A phenylalanine lying close to two isoleucines marks the site on this target, an RNA polymerase sigma factor from Ignavibacteria, possibly just one domain of it. The binder is an 81-residue miniprotein. Structures and outcomes alike are computed rather than measured, with each change in binding reflecting how a prediction model rates the mutant's interface.

Target sequence: MLKQIKYKSLIKQLKNKIFSYALFMVNNRMDAEDITQEVFIKLWNNFENINLKKAKSWLLSSTHNLSIDYIRKRKNIMSDTMKINENKTSKDPNIMVDPEISYKRNLLKERINNSIKKLPDNLKSVFVLYEIEGFKYKEISKALDVPINSVKVYLLRARKKLQEDLREFRYEN

Starting binder: DDDDDDDDLEQNADNKLDAFAIAVELMRSGFPIPDDDDDDDDDDGEDMSFIQRVAKALKKQIKKTGDPELKAIYKFFKQFV

Predicted starting complex, target first:
């Protein structure tokens, strides 16, 4: 009983990170929701007494693998000329403060998001987990099943690609 | 009861991207953000993410200046460190 109340709060925090990671990987809100729901259902069905550290590692690994499967499935569907959400634009609900500052920040935010989307999947995974979601090297290494040195190399490569992409960024002509 | 969970989760992901964009904006404007800390701090050997380095730099500058705008930015970053 008391452990389940404690798990409730920690599971909510993990759900936030799991959904966010899936969303960055698959770039589709509905797919990210489906991935999140599937991995948590599997966790609850298969691990009655799992400790939280093992649950975190398992969720991350499962989310990564399922995200890769969704990316590859979407790739095959897109080859069949399926077009969904191509005209959807980001909304900015915070234009009220200072329109010029909000506008410039939104342009940079869009450029950053597009730069992340362009990363190869292995670099994107490491970059998002480390730089966006705040997981540590050991956690990422275990979840992705790659050596810690590879995590560090992928991170450096991802950072370099973003830096090059952002170096060309201009707010205006 | 909670058909809106999806929207909250998407907003949280968007907030993380906002934090990263603010961090990049600070860096490009010349705000001093230490690189991968290469000080003689060998007790933990811990690398920090970009967001963590910016949060640390903000905290340091707030102690020096008391800038209320930096305090507001730091409060936002605190959610992610």
């Amino acid at each position: 009983m008391l452990k389940q109340i404690k798990y409730k709060s920690l599971i909510k925090q993990l759900k936030n990170k799991i959904f966010s990671y899936a969303l960055f990987m698959v770039n589709n809100r509905m797919d990210a929701e489906d991935i999140t729901q599937e991995v948590f259902i599997k966790l609850w069905n298969n691990f009655e007494n799992i400790n939280l550290k093992k649950a975190k590692s398992w969720l991350l690994s499962s989310t990564h693998n399922l995200s890769i499967d969704y990316i590859r499935k979407r790739k095959n569907i897109m080859s069949d000329t399926m077009k969904i959400n191509e005209n959807k634009t980001s909304k900015d609900p915070n234009i009220m403060v200072d329109p010029e500052i909000s506008y410039k920040r939104n342009l940079l935010k869009e450029r950053i998001n597009n730069s992340i989307k362009k990363l190869p999947d292995n670099l994107k995974s490491v970059f998002v987990l480390y730089e966006i979601e705040g997981f540590k090297y050991k956690e990422i290494s275990k979840a992705l099943d790659v050596p810690i040195n590879s995590v560090k190399v992928y991170l450096l490569r991802a950072r370099k690609k973003l830096q090059e992409d952002l170096r060309e960024f201009r707010y205006e002509n | 009861d909670d058909d809106d969970d999806d929207d909250d989760l998407e907003q949280n992901a968007d907030n993380k991207l906002d934090a990263f964009a603010i961090a990049v904006e600070l860096m490009r404007s010349g705000f001093p953000i230490p690189d991968d800390d290469d000080d003689d701090d060998d007790d933990d050997g811990e690398d920090m993410s970009f967001i963590q380095r910016v949060a640390k730099a903000l905290k340091k500058q707030i102690k020096k200046t008391g800038d209320p705008e930096l305090k507001a930015i730091y409060k936002f970053f605190k959610q992610f460190v």

The binder lays its first helix across the site, which includes the target's Phe127, Ile112 and Ile132, while a loop and the start of its second helix meet target Tyr130 and Glu131. Every substitution is in the binder, and each mutant is made from and compared with the current lead, initially the starting design.

What happens on changing aspartate 5 to asparagine and glutamate 10 to aspartate? The mutant scores below the starting design, which stays. Position 5 has no stable contact either way. In the first helix, Asp10 keeps the salt bridge to target Arg29 but no longer rests against target Phe19, and hydrogen bonds from binder Lys16 and Arg28 vanish. Shorter reach at position 10 may be the cause.

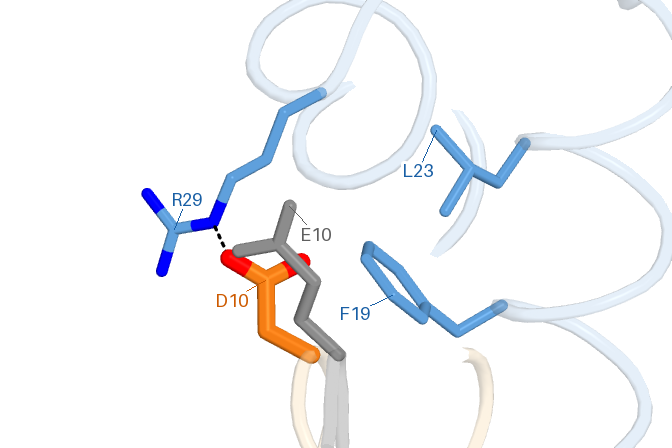
Glutamate 10 to aspartate beside target Phe19, Leu23 and Arg29, with the old side chain gray, the new one orange and target residues blue. Throughout, dashed lines are the polar contacts of just the one model drawn; the discussion ignores those that don't recur across predictions.

How do aspartate 6 to proline and valine 54 to alanine fare? They are predicted to boost binding, and this mutant becomes the current lead. Pro6, early in the first helix, touches target Glu33 where aspartate had no lasting partner, while position 54 stays off the interface. Binder Asp4 and Asp7 gain salt bridges to target Lys15 and Arg29. Proline suits helix starts and might settle this acidic stretch, though either substitution could be responsible.

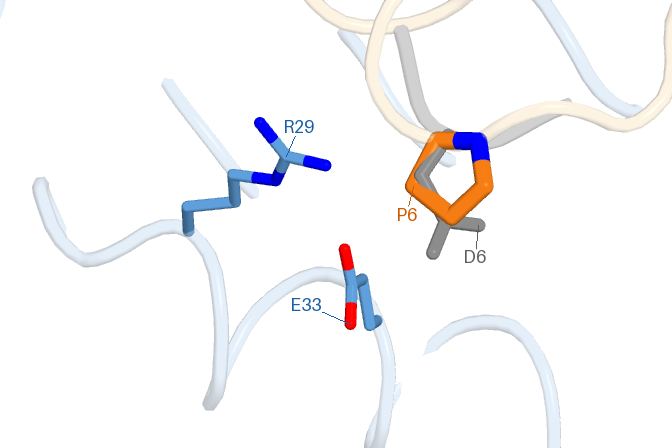
Aspartate 6 to proline, with target Arg29 and Glu33.

What about glutamate 10 to aspartate together with glutamate 25 to tryptophan? The pair is expected to hurt and is dropped. Position 10 gives up its salt bridge to target Arg29 and its contact with target Lys88, leaving only glancing touches. Trp25, farther along the helix, merely brushes the target, as the glutamate did. The shortened acid is again a plausible culprit.

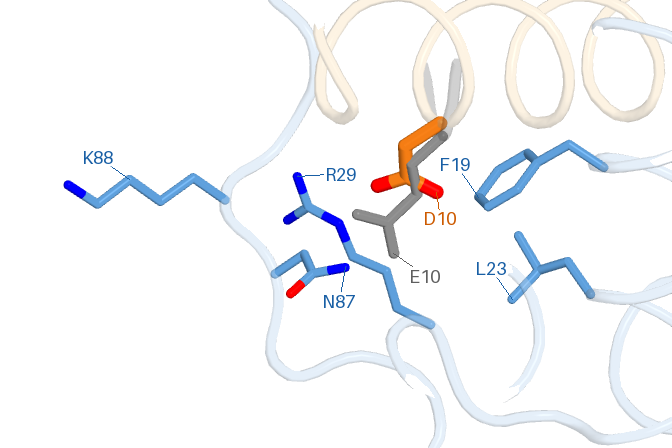
Glutamate 10 to aspartate, with target Phe19, Leu23, Arg29 and Lys88.

Where do aspartate 7 to glutamate and alanine 13 to serine leave the design? They leave it far inferior by the score, so the current lead stands. The longer Glu7 only grazes target Arg29, losing a salt bridge. Ser13 still sits against target Ser20 and adds a hydrogen bond to it. That bond may not repay the lost charge pair, or the cost of putting a polar, weaker helix former in a close contact.

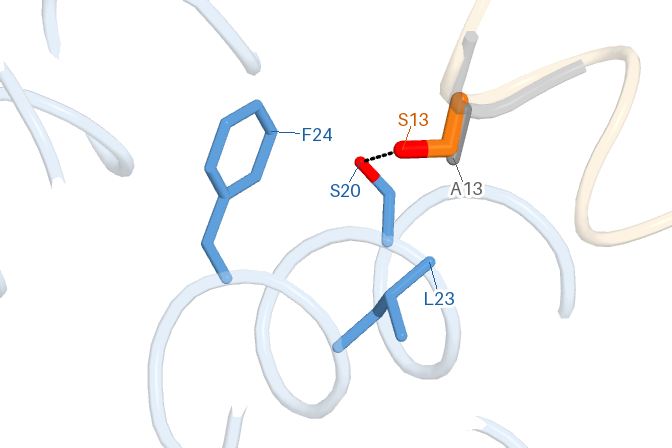
Alanine 13 to serine, with target Ser20, Leu23 and Phe24.

What follows from lysine 16 to asparagine and leucine 17 to methionine? Binding is predicted to diminish sharply, and neither is kept. The model cannot place this mutant reliably, so only the old contacts offer clues. Lys16 lies against target Ile132 and forms a salt bridge with target Glu133, while Leu17 nestles among target Phe24, Lys109 and Asn113. Asparagine lacks lysine's length and charge, and flexible methionine may fit less snugly than leucine.

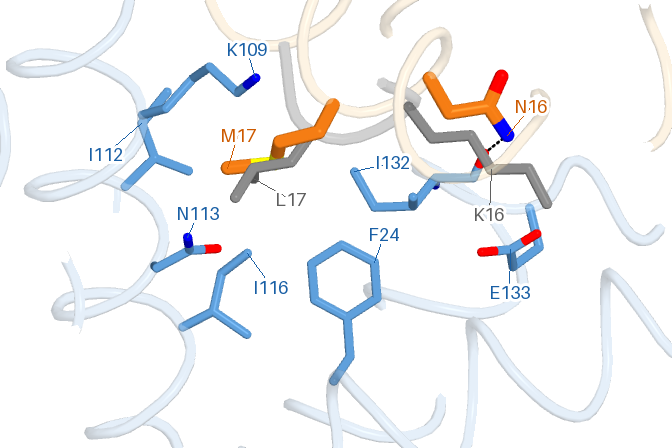
Lysine 16 to asparagine and leucine 17 to methionine, with target Phe24, Lys109, Asn113, Ile132 and Glu133.

How does a mutant with glutamate 10 to tyrosine and phenylalanine 76 to isoleucine compare? It scores about level with the current lead, which is retained. Tyr10 trades the salt bridge for packing against target Phe19, Leu23 and Arg29. In the third helix, Ile76 loses phenylalanine's contacts with target Pro93 and Ile95. Gains may offset losses, but tolerating tyrosine suggests that reach matters more than charge at position 10.

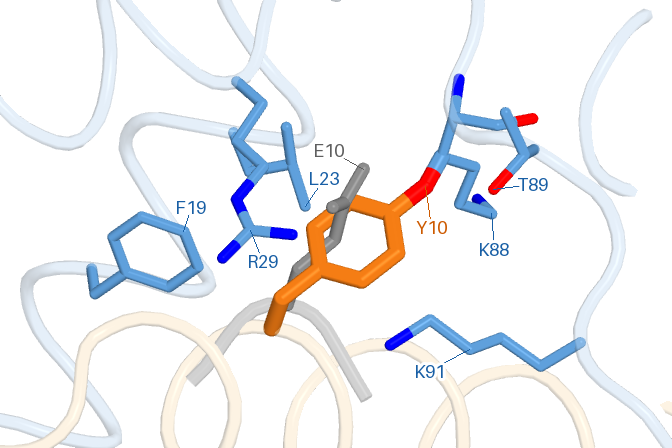
Glutamate 10 to tyrosine, with target Phe19, Leu23 and Arg29.

What is the effect of aspartate 4 to glutamate plus alanine 21 to tryptophan? The mutant scores far below the current lead and is discarded. No trustworthy arrangement of the complex emerges. Beforehand, Asp4 pairs with target Lys15 from a loop, and Ala21 sits in the first helix directly against target Lys109. A large ring probably cannot fit in that methyl group's space, although it is not tested alone.

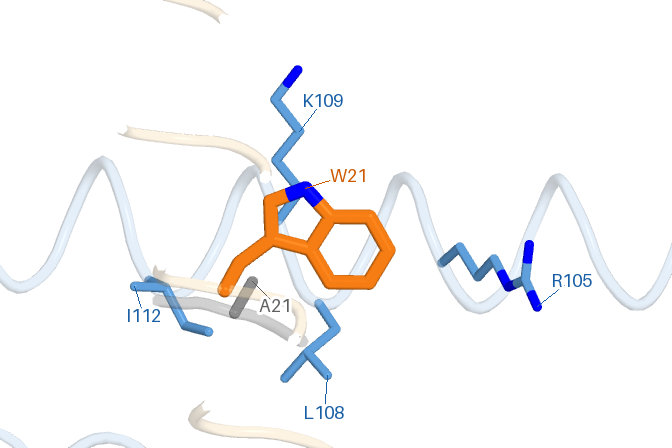
Alanine 21 to tryptophan, with target Arg105, Leu108, Lys109 and Ile112.

What comes of aspartate 47 to tryptophan and phenylalanine 50 to tyrosine? The result is inferior by the score and goes no further. In the loop, Trp47 still leans on target Tyr137 but loses the backbone hydrogen bond to target Lys136. Tyr50, opening the second helix, keeps its backbone bond to target Glu131 and adds packing there. Extra bulk may displace a segment that docks largely through its main chain.

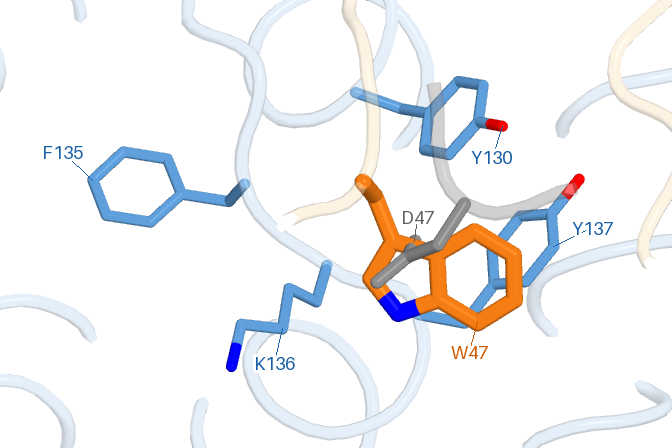
Aspartate 47 to tryptophan, with the old binder laid onto the new pose and target Tyr130, Lys136 and Tyr137 drawn.

What do aspartate 18 to glutamine and aspartate 36 to glutamate do? Together they are expected to help, and the mutant takes over as the current lead. Gln18 packs against target Lys109 just as aspartate did. In the loop, Glu36 keeps the salt bridge to target Arg159 and the hydrogen bond to target Tyr137, and adds another to target Tyr130. Both that extra reach and glutamine's greater liking for helices could contribute.

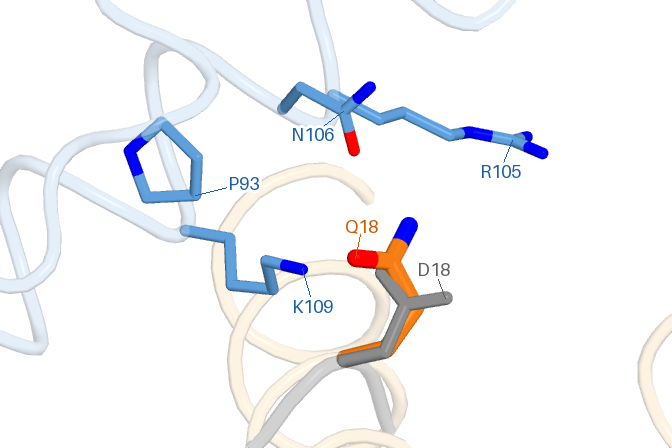
Aspartate 18 to glutamine, with target Pro93, Arg105, Asn106 and Lys109.

How does the design respond to aspartate 8 to serine and phenylalanine 50 to leucine? This mutant is superior by the score and replaces the current lead. Position 8 has no steady partner before or after, and Leu50 makes the same backbone bond to target Glu131. Binder Asp14 gains a hydrogen bond to target Ser90, but the substituted residues' own contacts do not explain the improvement.

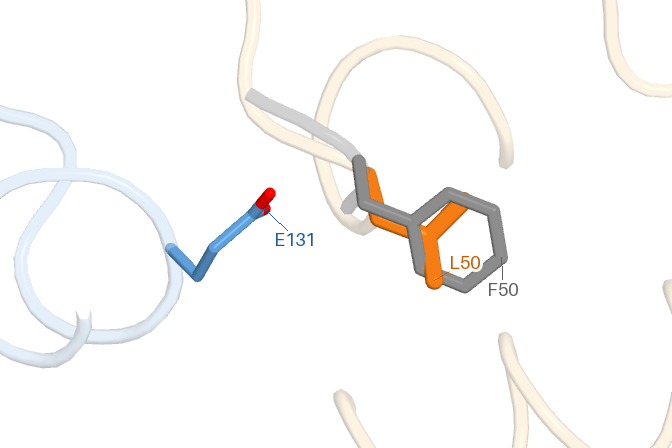
Phenylalanine 50 to leucine, with target Glu131.

What results from methionine 27 to leucine and arginine 28 to methionine? Predicted binding is essentially unchanged, and the current lead stays. Late in the first helix, position 27 remains clear of the target. Position 28 exchanges a hydrogen bond to the backbone of target Leu166 for packing against target Arg170, apparently an even trade.

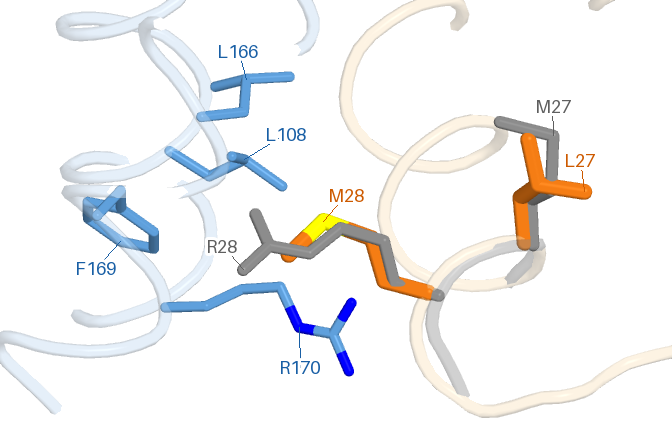
Methionine 27 to leucine and arginine 28 to methionine, with target Leu166, Phe169 and Arg170.

And aspartate 1 to asparagine with lysine 78 to methionine? These score about the same as the current lead and are not adopted. Neither position, one at the chain's start and one in the third helix, holds on to the target before or after. Elsewhere, binder Glu25 swaps its salt bridge with target Arg105 for a hydrogen bond to target Tyr171, hinting that this pairing is replaceable.

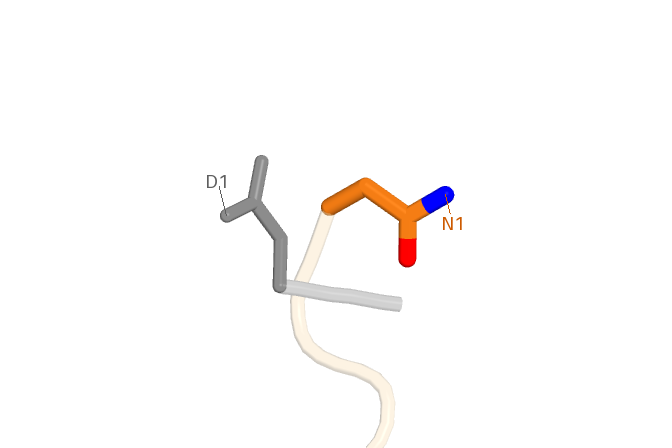
Aspartate 1 to asparagine, with the old binder laid onto the new pose and no target residue near enough to draw.

How does arginine 28 to methionine do alongside leucine 70 to tyrosine? The score hardly moves, so the current lead holds. Met28 loses the bond to target Leu166 and this time finds no replacement, while position 70, in the third helix, stays out of contact. The arginine's hydrogen bond therefore seems to contribute little.

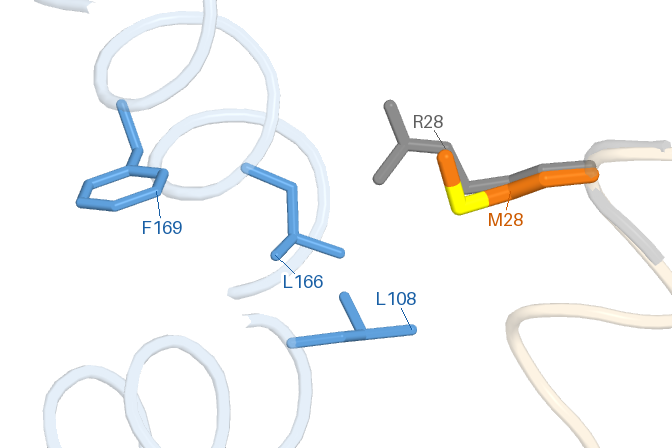
Arginine 28 to methionine, with target Leu108, Leu166 and Phe169.

What happens with phenylalanine 20 to histidine and glutamate 25 to tyrosine? They are expected to hurt badly and are left behind. His20 touches the same target residues as phenylalanine, Ile112, Phe127, Glu131 and Ile132, but brings a smaller, polar ring into a mostly hydrophobic patch. Tyr25 loses the salt bridge to target Arg105 and lies against target Met96 and Ile101 instead. Burying histidine's nitrogens looks the likelier cost, though the two effects cannot be separated.

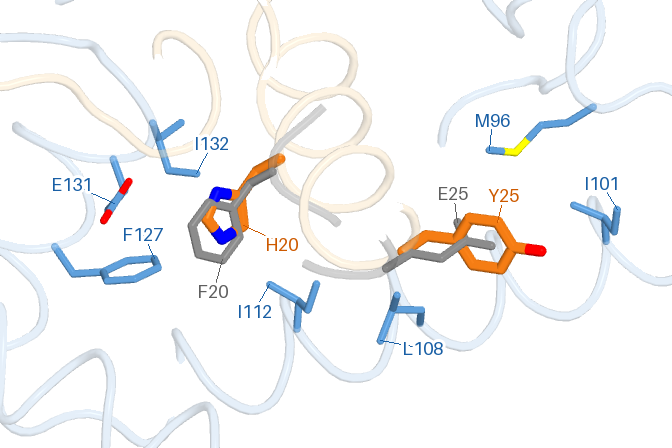
Phenylalanine 20 to histidine and glutamate 25 to tyrosine, with target Met96, Ile101, Ile112, Phe127 and Ile132.

Where does a mutant with proline 6 to aspartate and valine 24 to isoleucine land? It is on a par with the current lead by the score and is not carried forward. Asp6 still touches target Glu33, despite their like charges, and position 24 shifts from target Ile112 to target Leu108, staying on hydrophobic ground. Unless isoleucine masks a loss, proline alone may not account for the earlier gain.

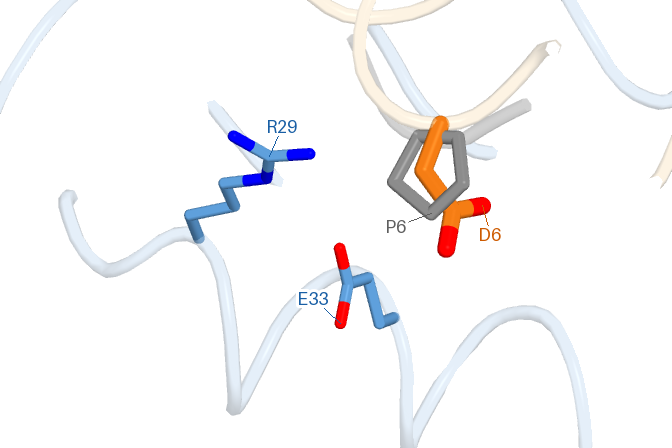
Proline 6 to aspartate, with target Arg29 and Glu33.

What about glycine 45 to leucine and glutamine 79 to lysine? They are expected neither to help nor to hurt, and the current lead remains. Neither the loop position nor the one in the third helix engages the target in either form. Binder Asp14 loses its bond to target Ser90 at no evident cost.

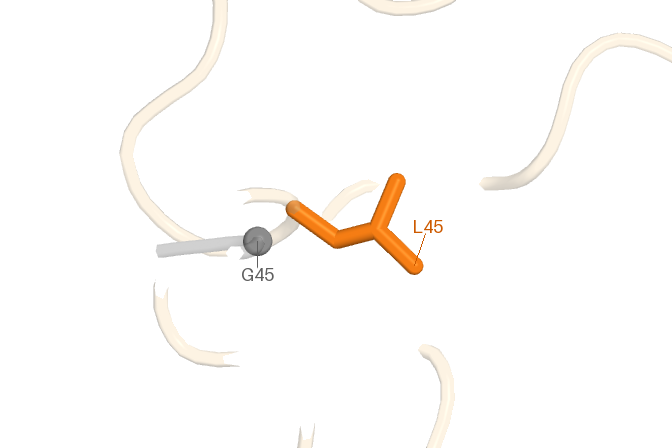
Glycine 45 to leucine, with no target residue close enough to be drawn.

The best design overall is the tenth mutant, which scores far above the start and has a confidently predicted interface. It carries aspartate 6 to proline, aspartate 8 to serine, aspartate 18 to glutamine, aspartate 36 to glutamate, phenylalanine 50 to leucine and valine 54 to alanine.

Final binder: DDDDDPDSLEQNADNKLQAFAIAVELMRSGFPIPDEDDDDDDDDGEDMSLIQRAAKALKKQIKKTGDPELKAIYKFFKQFV

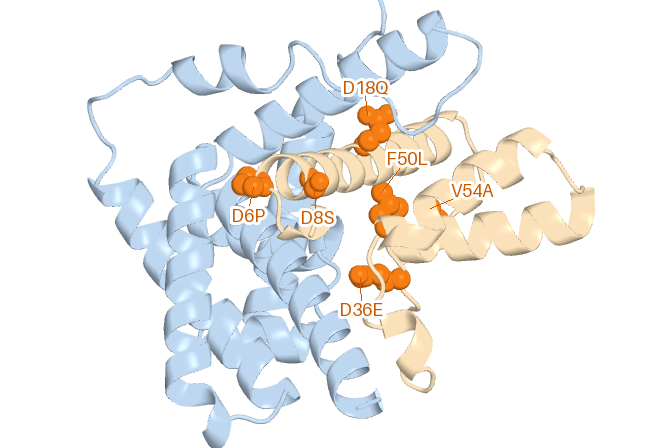
The whole final complex, with the target pale blue, the binder pale orange and side chains that differ from the start as orange spheres.

The predictions favor a binder whose first helix carries the interface, though paired substitutions leave each residue's share uncertain. That helix presents a hydrophobic ring at position 20 to target Ile112, Phe127 and Ile132, leucine at 17 to target Phe24, and a long, positive side chain at 16 to target Glu133. Positions 13 and 21 appear to need small, nonpolar residues, and 24 accepts valine or isoleucine.

Around this core, the favored design pairs binder Asp7 and Glu10 with target Arg29, binder Glu25 with target Arg105, and binder Glu36 with target Arg159. Binder positions 48 and 50 bond through their backbone to target Tyr130 and Glu131, with leucine serving well at 50. Positions 28 and 76 seem tolerant. The predictions argue against shortening residue 10 or 16, lengthening residue 7, placing polar groups at 13 or 20, and introducing large rings at 21, 25 or 47.